The target, a bacterial DUF4351 domain-containing protein: MTGMFQRAREEGRAEGMQLGDIAGHHRGRMEGERKLLERQLRRKFGTLSSVVDARLSKASATDLEAWGDNVLDADSIDEVFNPH

The starting antibody Fv: VH: QVQLTESGPGLVAPSQSLSITCTVSGFPLASYIMHWVRQPPGKGLEWLVVIWGNGDADYNSALKSRLSISKDNSKSQVFLKMNSLQTDDTAMYYCARGESMSYWGQGTTLTVSS VL: DIELTQSPATLSVTPGDSVSLSCRASQSIGKRLHWYQQKSHESPRLLIKYASTLMSGIPSRFSGSGSGTDFTLSINSVETEDFGMYFCQQNLRPPWTFGGGTKLEIK

Structure prediction before any mutation:
Amino acid sequence: MTGMFQRAREEGRAEGMQLGDIAGHHRGRMEGERKLLERQLRRKFGTLSSVVDARLSKASATDLEAWGDNVLDADSIDEVFNPH
Amino acid sequence: QVQLTESGPGLVAPSQSLSITCTVSGFPLASYIMHWVRQPPGKGLEWLVVIWGNGDADYNSALKSRLSISKDNSKSQVFLKMNSLQTDDTAMYYCARGESMSYWGQGTTLTVSS
Amino acid sequence: DIELTQSPATLSVTPGDSVSLSCRASQSIGKRLHWYQQKSHESPRLLIKYASTLMSGIPSRFSGSGSGTDFTLSINSVETEDFGMYFCQQNLRPPWTFGGGTKLEIK
Repeated sequence: MTGMFQRAREEGRAEGMQLGDIAGHHRGRMEGERKLLERQLRRKFGTLSSVVDARLSKASATDLEAWGDNVLDADSIDEVFNPH
Repeated sequence: QVQLTESGPGLVAPSQSLSITCTVSGFPLASYIMHWVRQPPGKGLEWLVVIWGNGDADYNSALKSRLSISKDNSKSQVFLKMNSLQTDDTAMYYCARGESMSYWGQGTTLTVSS
Repeated sequence: DIELTQSPATLSVTPGDSVSLSCRASQSIGKRLHWYQQKSHESPRLLIKYASTLMSGIPSRFSGSGSGTDFTLSINSVETEDFGMYFCQQNLRPPWTFGGGTKLEIK
């Protein structure tokens, strides 16, 4: 009886820690991707507008990955966000 | 209308310095990548230097000790300086815009001769 | 430095012929390879960017292919206006080198 309850509590705590670790890893990866993209944008295109800064701060992981690919080939900042 | 126009001294003596200017219009220079490329008479194209939107530069390593690039965004001008000129620096000098160099100026001829 | 080797150095053809120009990189450059045309006394003109993307205003008889180290510019049915020099160029890393060029001339 006691061992079953203790095991259930430990399994619930371990699952919560695993989910927290996964969420923390995703946040860290997104922040790294955001900073890399921001550095690339500033190097290629100079000072970023407040509109661009806001877009970067609100970007999803999908946006950051797409824009990170686009910046390699873009000739202007608009081409990063609207590549065609 | 995107336009790039090179201007320079035309003729200089060996051991002197070159200063050439690319004047641009139709776009904000501060937000674009610019290159210098040269072509000796009857020969191929040689990439010299890029200046990034933020002002950072990457130089052709073979010429790095003699090259300097800068720009004045308010005047829409990019400047190339080359020291210790020799006769084999005789070439057409072009500026170009963009990661893929989609816009080129008409070029300016430099002759290095005594 | 990344070297680009173009072949042949000269290609003599009759208008209407179809031709292919080769550019080989000394190491993989993915698709970061661009093709320029230069006619006598003119500035270079970008034809194709990123190996295969035809620039606006360039005739559809021009096409590009390849990735990695081996790239091809093809001209289907050469026209008299197509004679001149053709250069490839890589922009993977500085120096952003050009190939030595292929001269397309009338036979």

The site had a basic side, the target's helical R43 and K44, and an acidic side, running from L72 and D73 in a helix to D75 and S76 in a loop. CDR-H2 of the heavy chain (HC) met the basic side, while CDR-H3 and the light chain (LC) reached the acidic one. Residues are numbered sequentially along each chain, and those without an HC or LC prefix belong to the target.

All structures and binding outcomes here were computed, not measured. Each round edited the template, the best design up to that point.

## Round 1: HC 52 and 99

The edits were HC W52->Y / HC E99->K. The CDR-H2 tryptophan lay against R43 and K44. The CDR-H3 glutamate formed a salt bridge with K44 and hydrogen-bonded to D75 through its backbone.

With both in place, the binder was predicted to outperform the start and became the template. HC Y52 touched the same residues. HC K99 kept the D75 bond, rested against K44, formed a salt bridge with D73 and bonded to the L72 backbone, which LC R32 released. A positive charge probably suited these acidic surroundings, although either edit could have contributed.

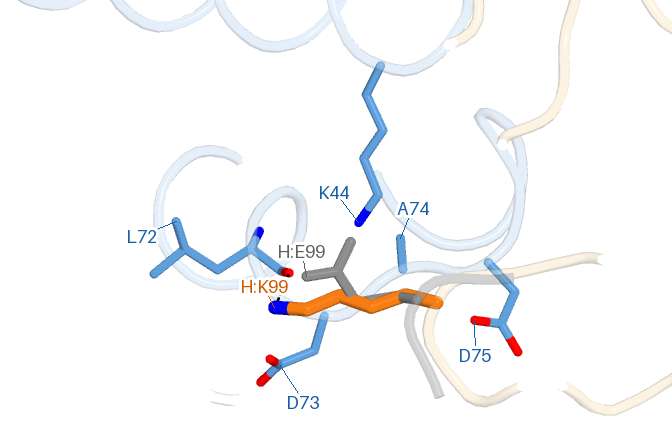
HC E99->K near K44 and L72 to D75, with the old side chain gray, the new one orange and target residues blue. Throughout, dashed lines are the polar contacts of just the one model drawn; only those that persist from model to model count as bonds in the text.

## Round 2: HC 54 and LC 50

In HC N54->S / LC Y50->D, the asparagine had touched R43 and shared a backbone hydrogen bond with it. The CDR-L2 tyrosine had leaned on D73 and bonded to its backbone.

The pair gave a severely compromised predicted affinity, and no reliable pose emerged. Replacing the ring with a carboxylate beside D73 plausibly traded contact for repulsion.

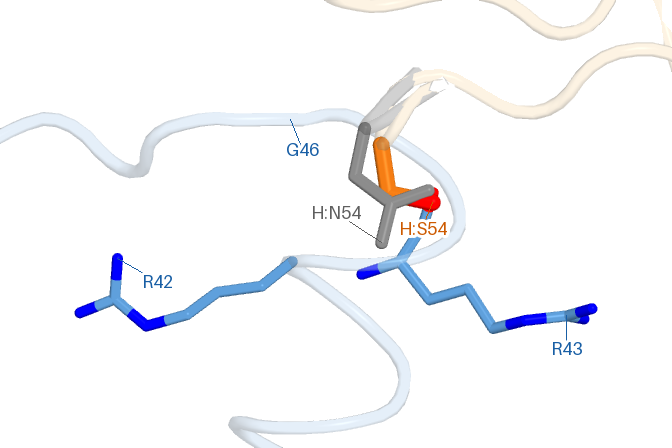
HC N54->S overlaid on the template's pose, near R42, R43 and G46.

## Round 3: HC 52 and 54

HC Y52->M / HC N54->D replaced the ring against R43 and K44, along with the asparagine touching R43.

The predicted affinity fell into a far lower class. HC D54 kept the old contacts but gained no salt bridge, and HC M52 reached only R43. A flexible methionine may have supported the long basic side chains less well than a flat ring.

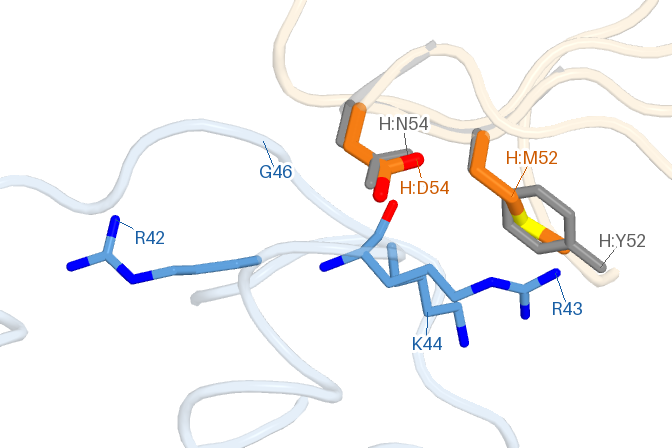
HC N54->D / HC Y52->M beside R42, R43, K44 and G46.

## Round 4: HC 56 and 58

HC D56->I / HC D58->H changed the CDR-H2 aspartates that formed salt bridges with R43.

For modelled binding, this was highly detrimental, and the binder could not be placed with confidence. The arginine had probably depended on these negative partners.

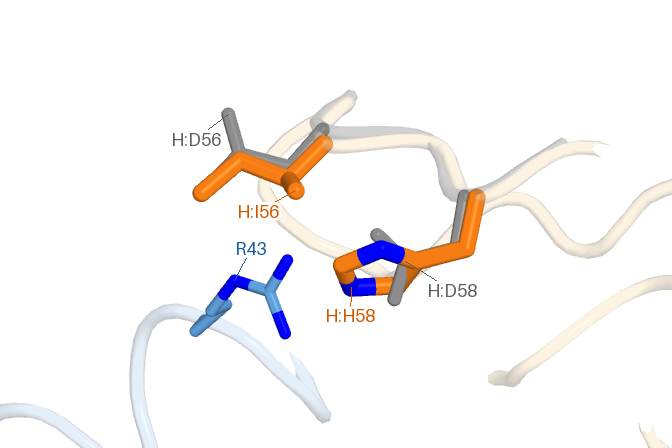
HC D56->I / HC D58->H overlaid on the template's pose, beside R43.

## Round 5: HC 56 and LC 32

HC D56->F / LC R32->K altered a salt-bridge partner on each side: the aspartate paired with R43, and the CDR-L1 arginine with D73.

The computed verdict was reduced binding. LC K32 preserved its bridge, and HC K99 added contact with L72 and D73. HC F56 still touched R43 but could not balance its charge, the likelier source of the loss.

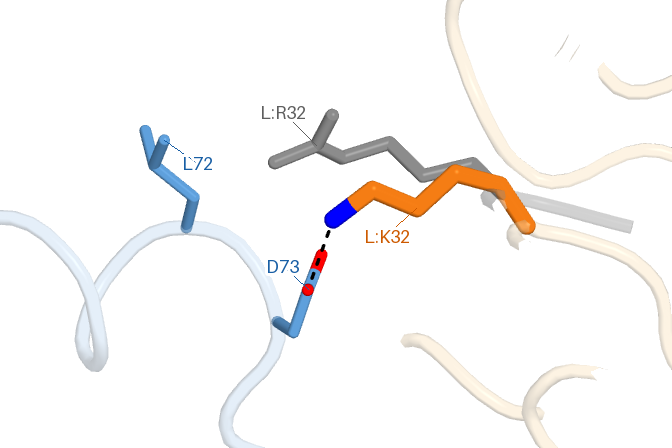
LC R32->K beside L72 and D73.

## Round 6: HC 32 and 98

In HC Y32->D / HC G98->Y, the CDR-H1 tyrosine had rested on S76, and the CDR-H3 glycine had grazed D75.

So edited, the binder was predicted to fall far short of the template, with no dependable pose. Added charge near the acidic loop, or crowding where the glycine had been, could have been responsible.

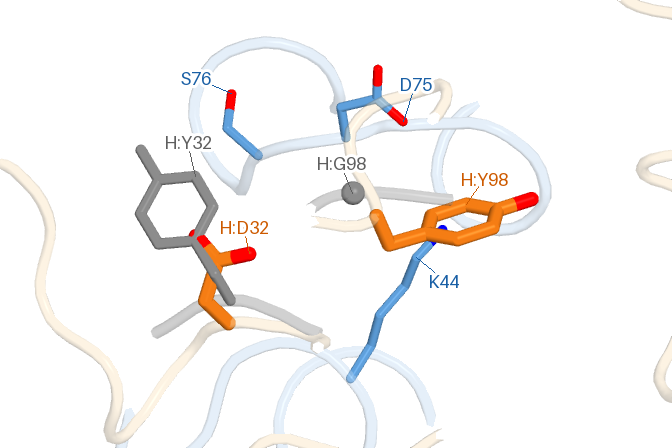
HC Y32->D / HC G98->Y overlaid on the template's pose, near K44, D75 and S76.

## Round 7: HC 52 and 98

HC Y52->I / HC G98->N exchanged the ring against R43 and K44 and the glycine skirting D75.

Together they sharply compromised the expected affinity and left the pose unresolved. Branched isoleucine offered no flat face, and HC 98 may have had little room for any side chain.

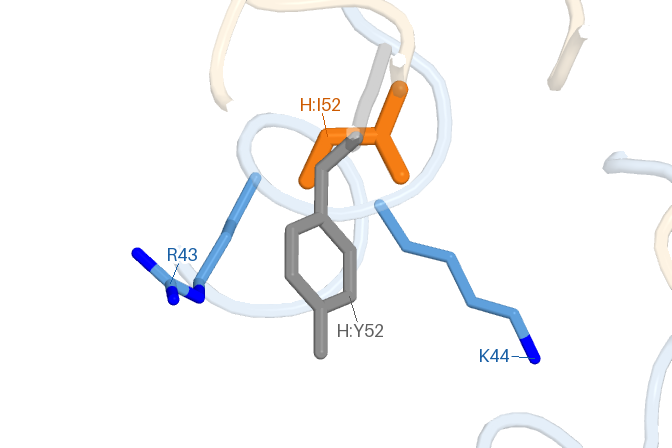
HC Y52->I beside R43 and K44.

## Round 8: HC 53 and 56

In HC G53->K / HC D56->G, the glycine had made backbone-to-backbone hydrogen bonds with R43 and K44, and the aspartate had paired with R43.

The computed affinity class dropped steeply, and no convincing complex formed. Adding a positive charge and removing a negative one probably set CDR-H2 against the basic patch.

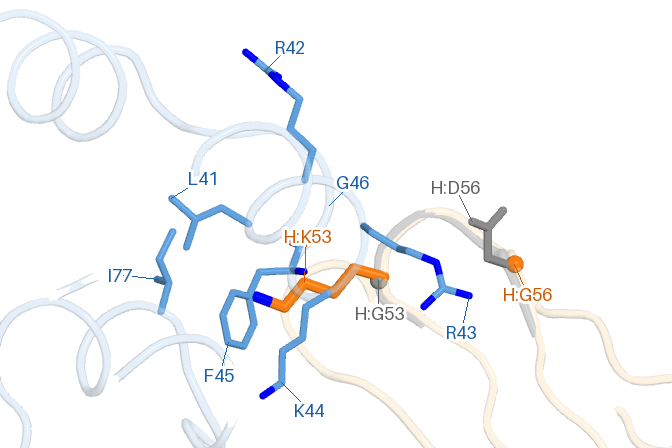
HC G53->K / HC D56->G overlaid on the template's pose, near L41 to G46 and I77.

## Round 9: HC 56 and LC 50

HC D56->G / LC Y50->F changed the aspartate bridging to R43 and the tyrosine bonded to the D73 backbone.

This was predicted to be very harmful to binding, and the pose was uncertain. Phenylalanine kept the ring but lacked the hydroxyl, so both sides of the site probably lost a polar anchor.

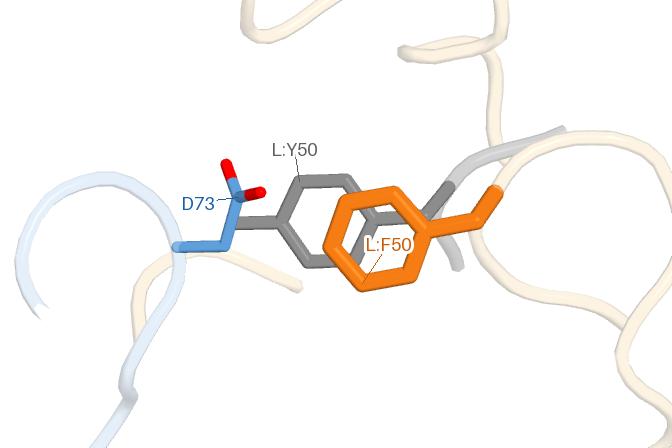
LC Y50->F beside D73.

## Round 10: HC 102 and LC 32

In HC S102->Y / LC R32->S, the CDR-H3 serine had only brushed D75, while the arginine had formed a salt bridge with D73.

The modelled verdict was greatly reduced binding, without a trustworthy pose. Serine could not replace the arginine's charge or reach, and the tyrosine may have crowded the target's loop.

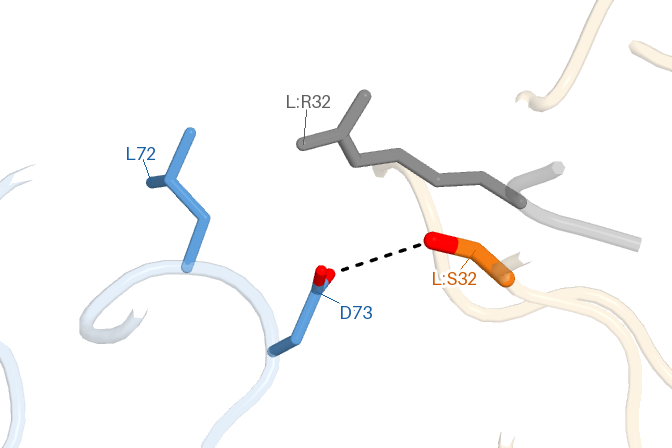
LC R32->S near L72 and D73.

## Round 11: HC 30 and 53

HC A30->F / HC G53->Y enlarged a CDR-H1 alanine lightly touching F45 and G46, and the glycine bonded to R43 and K44.

The variant was predicted to trail the template badly and found no settled placement. As with lysine in round 8, bulk at HC 53 may have blocked the close approach of the backbones.

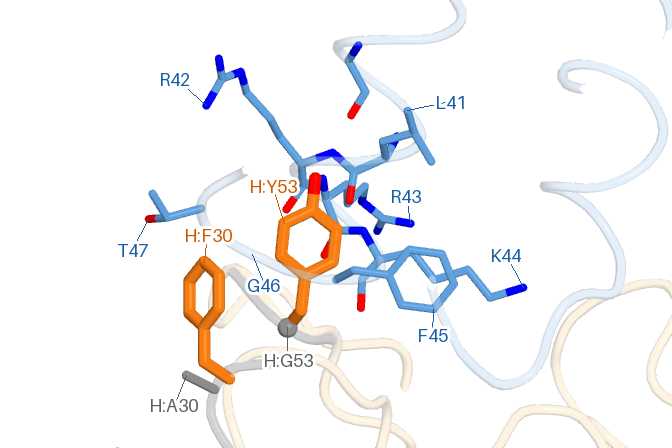
HC G53->Y / HC A30->F overlaid on the template's pose, near R39 and L41 to T47.

## Round 12: HC 52 and LC 30

HC Y52->W / LC G30->S restored the original ring against R43 and K44 and changed a CDR-L1 glycine with no lasting target contact.

The predicted affinity was compromised. HC W52 touched the same residues and LC S30 stayed clear of the target, so the contacts did not explain the decline.

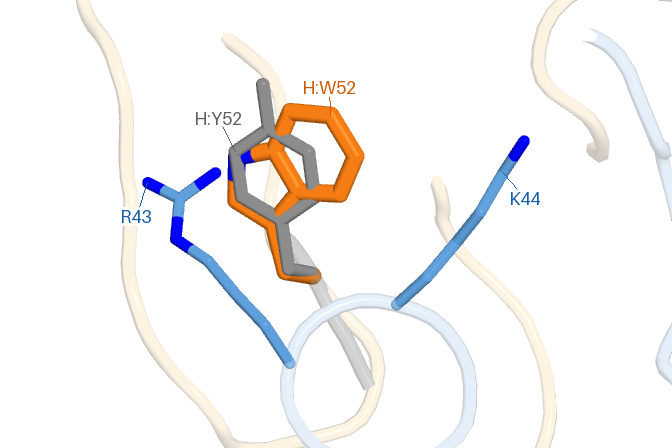
HC Y52->W beside R43 and K44.

## Round 13: HC 52 and 100

HC Y52->W / HC S100->G combined that ring swap with a change to a CDR-H3 serine that bonded to D75 through both backbone and side chain.

The modelled affinity slipped to a lower class. HC W52 again met R43 and K44, while HC G100 kept only the backbone bond. The missing hydroxyl may have mattered, though a second decline with tryptophan also suggested that tyrosine fitted better.

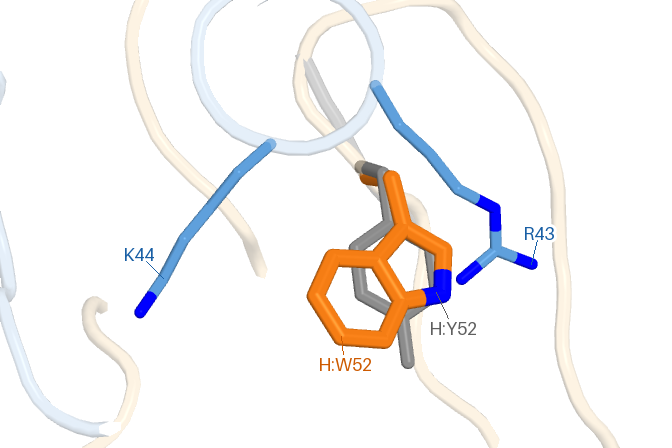
HC Y52->W next to R43 and K44.

## Round 14: HC 99 and LC 50

HC K99->P / LC Y50->P replaced the lysine touching K44, L72, D73 and D75, and the tyrosine bonded to D73.

The prolines were predicted to be detrimental. HC P99 lay against A74 and D75, and LC P50 against D73, without the former polar bonds. LC R32 gained contact with L72, and the framework residue LC K49 bridged to D75 and E79, apparently compensating only in part.

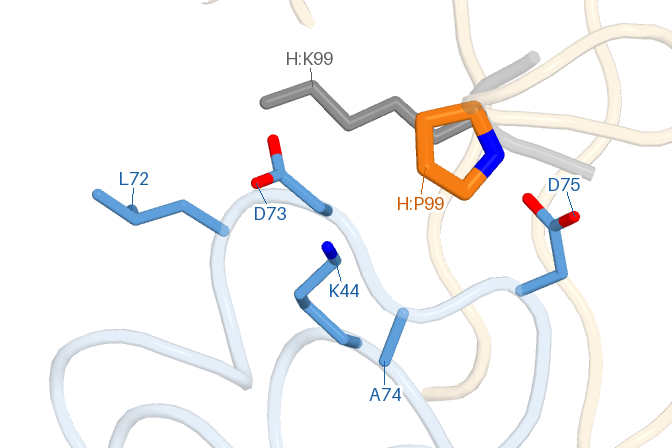
HC K99->P near K44 and L72 to D75.

## Round 15: HC 33 and LC 92

In HC I33->Q / LC L92->N, the CDR-H1 isoleucine had pressed against K44, and the CDR-L3 leucine had made no consistent target contact.

The computed verdict was improved binding, and both edits were kept. HC Q33 only skimmed K44, and LC N92 stayed off the target. Elsewhere, HC K99 and LC R32 gained close contact with D73, and LC K49 formed a salt bridge with E79. The benefit may have come from a subtle reseating toward the acidic side, and neither edit could be credited alone.

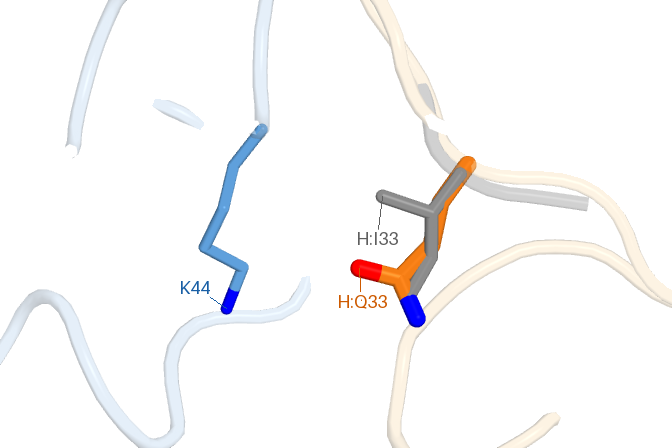
HC I33->Q beside K44.

## What the target wants

The best design carried HC I33->Q / HC W52->Y / HC E99->K / LC L92->N. It had a confidently modelled interface and was predicted to bind far better than the start.

Its sequence: VH: QVQLTESGPGLVAPSQSLSITCTVSGFPLASYQMHWVRQPPGKGLEWLVVIYGNGDADYNSALKSRLSISKDNSKSQVFLKMNSLQTDDTAMYYCARGKSMSYWGQGTTLTVSS VL: DIELTQSPATLSVTPGDSVSLSCRASQSIGKRLHWYQQKSHESPRLLIKYASTLMSGIPSRFSGSGSGTDFTLSINSVETEDFGMYFCQQNNRPPWTFGGGTKLEIK

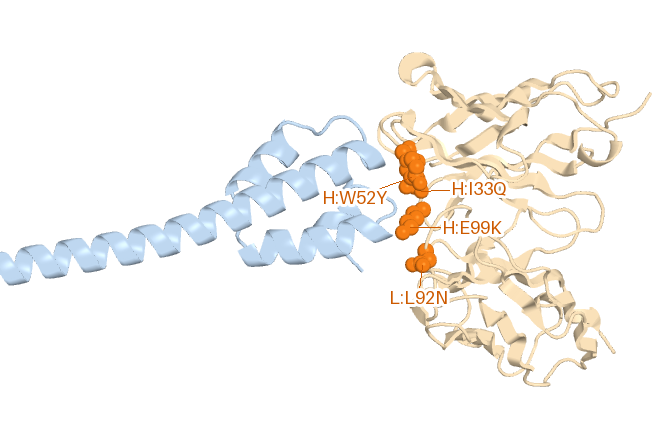
The final complex, with the target pale blue, the binder pale orange and side chains differing from the start as orange spheres.

The predictions favor matching each side of the site with the opposite charge. Around R43, they favor aspartates at HC 56 and 58, a tyrosine ring at HC 52, and glycine and asparagine at HC 53 and 54 for close backbone pairing. On the acidic side, they favor long basic side chains at HC 99 and LC 32 for D73, and at LC 49 for E79. Hydroxyl-bearing residues complete the interface: LC Y50 at D73, HC S100 at D75 and HC Y32 at S76. Polar amides at HC 33 and LC 92 are favored as a pair.

Because edits came in pairs, the cautions at single positions remain inferences. The predictions argue against removing the charges that meet R43 or D73, losing the ring at HC 52 or the tyrosine at LC 50, and adding bulk at HC 30, 53, 98 or 102.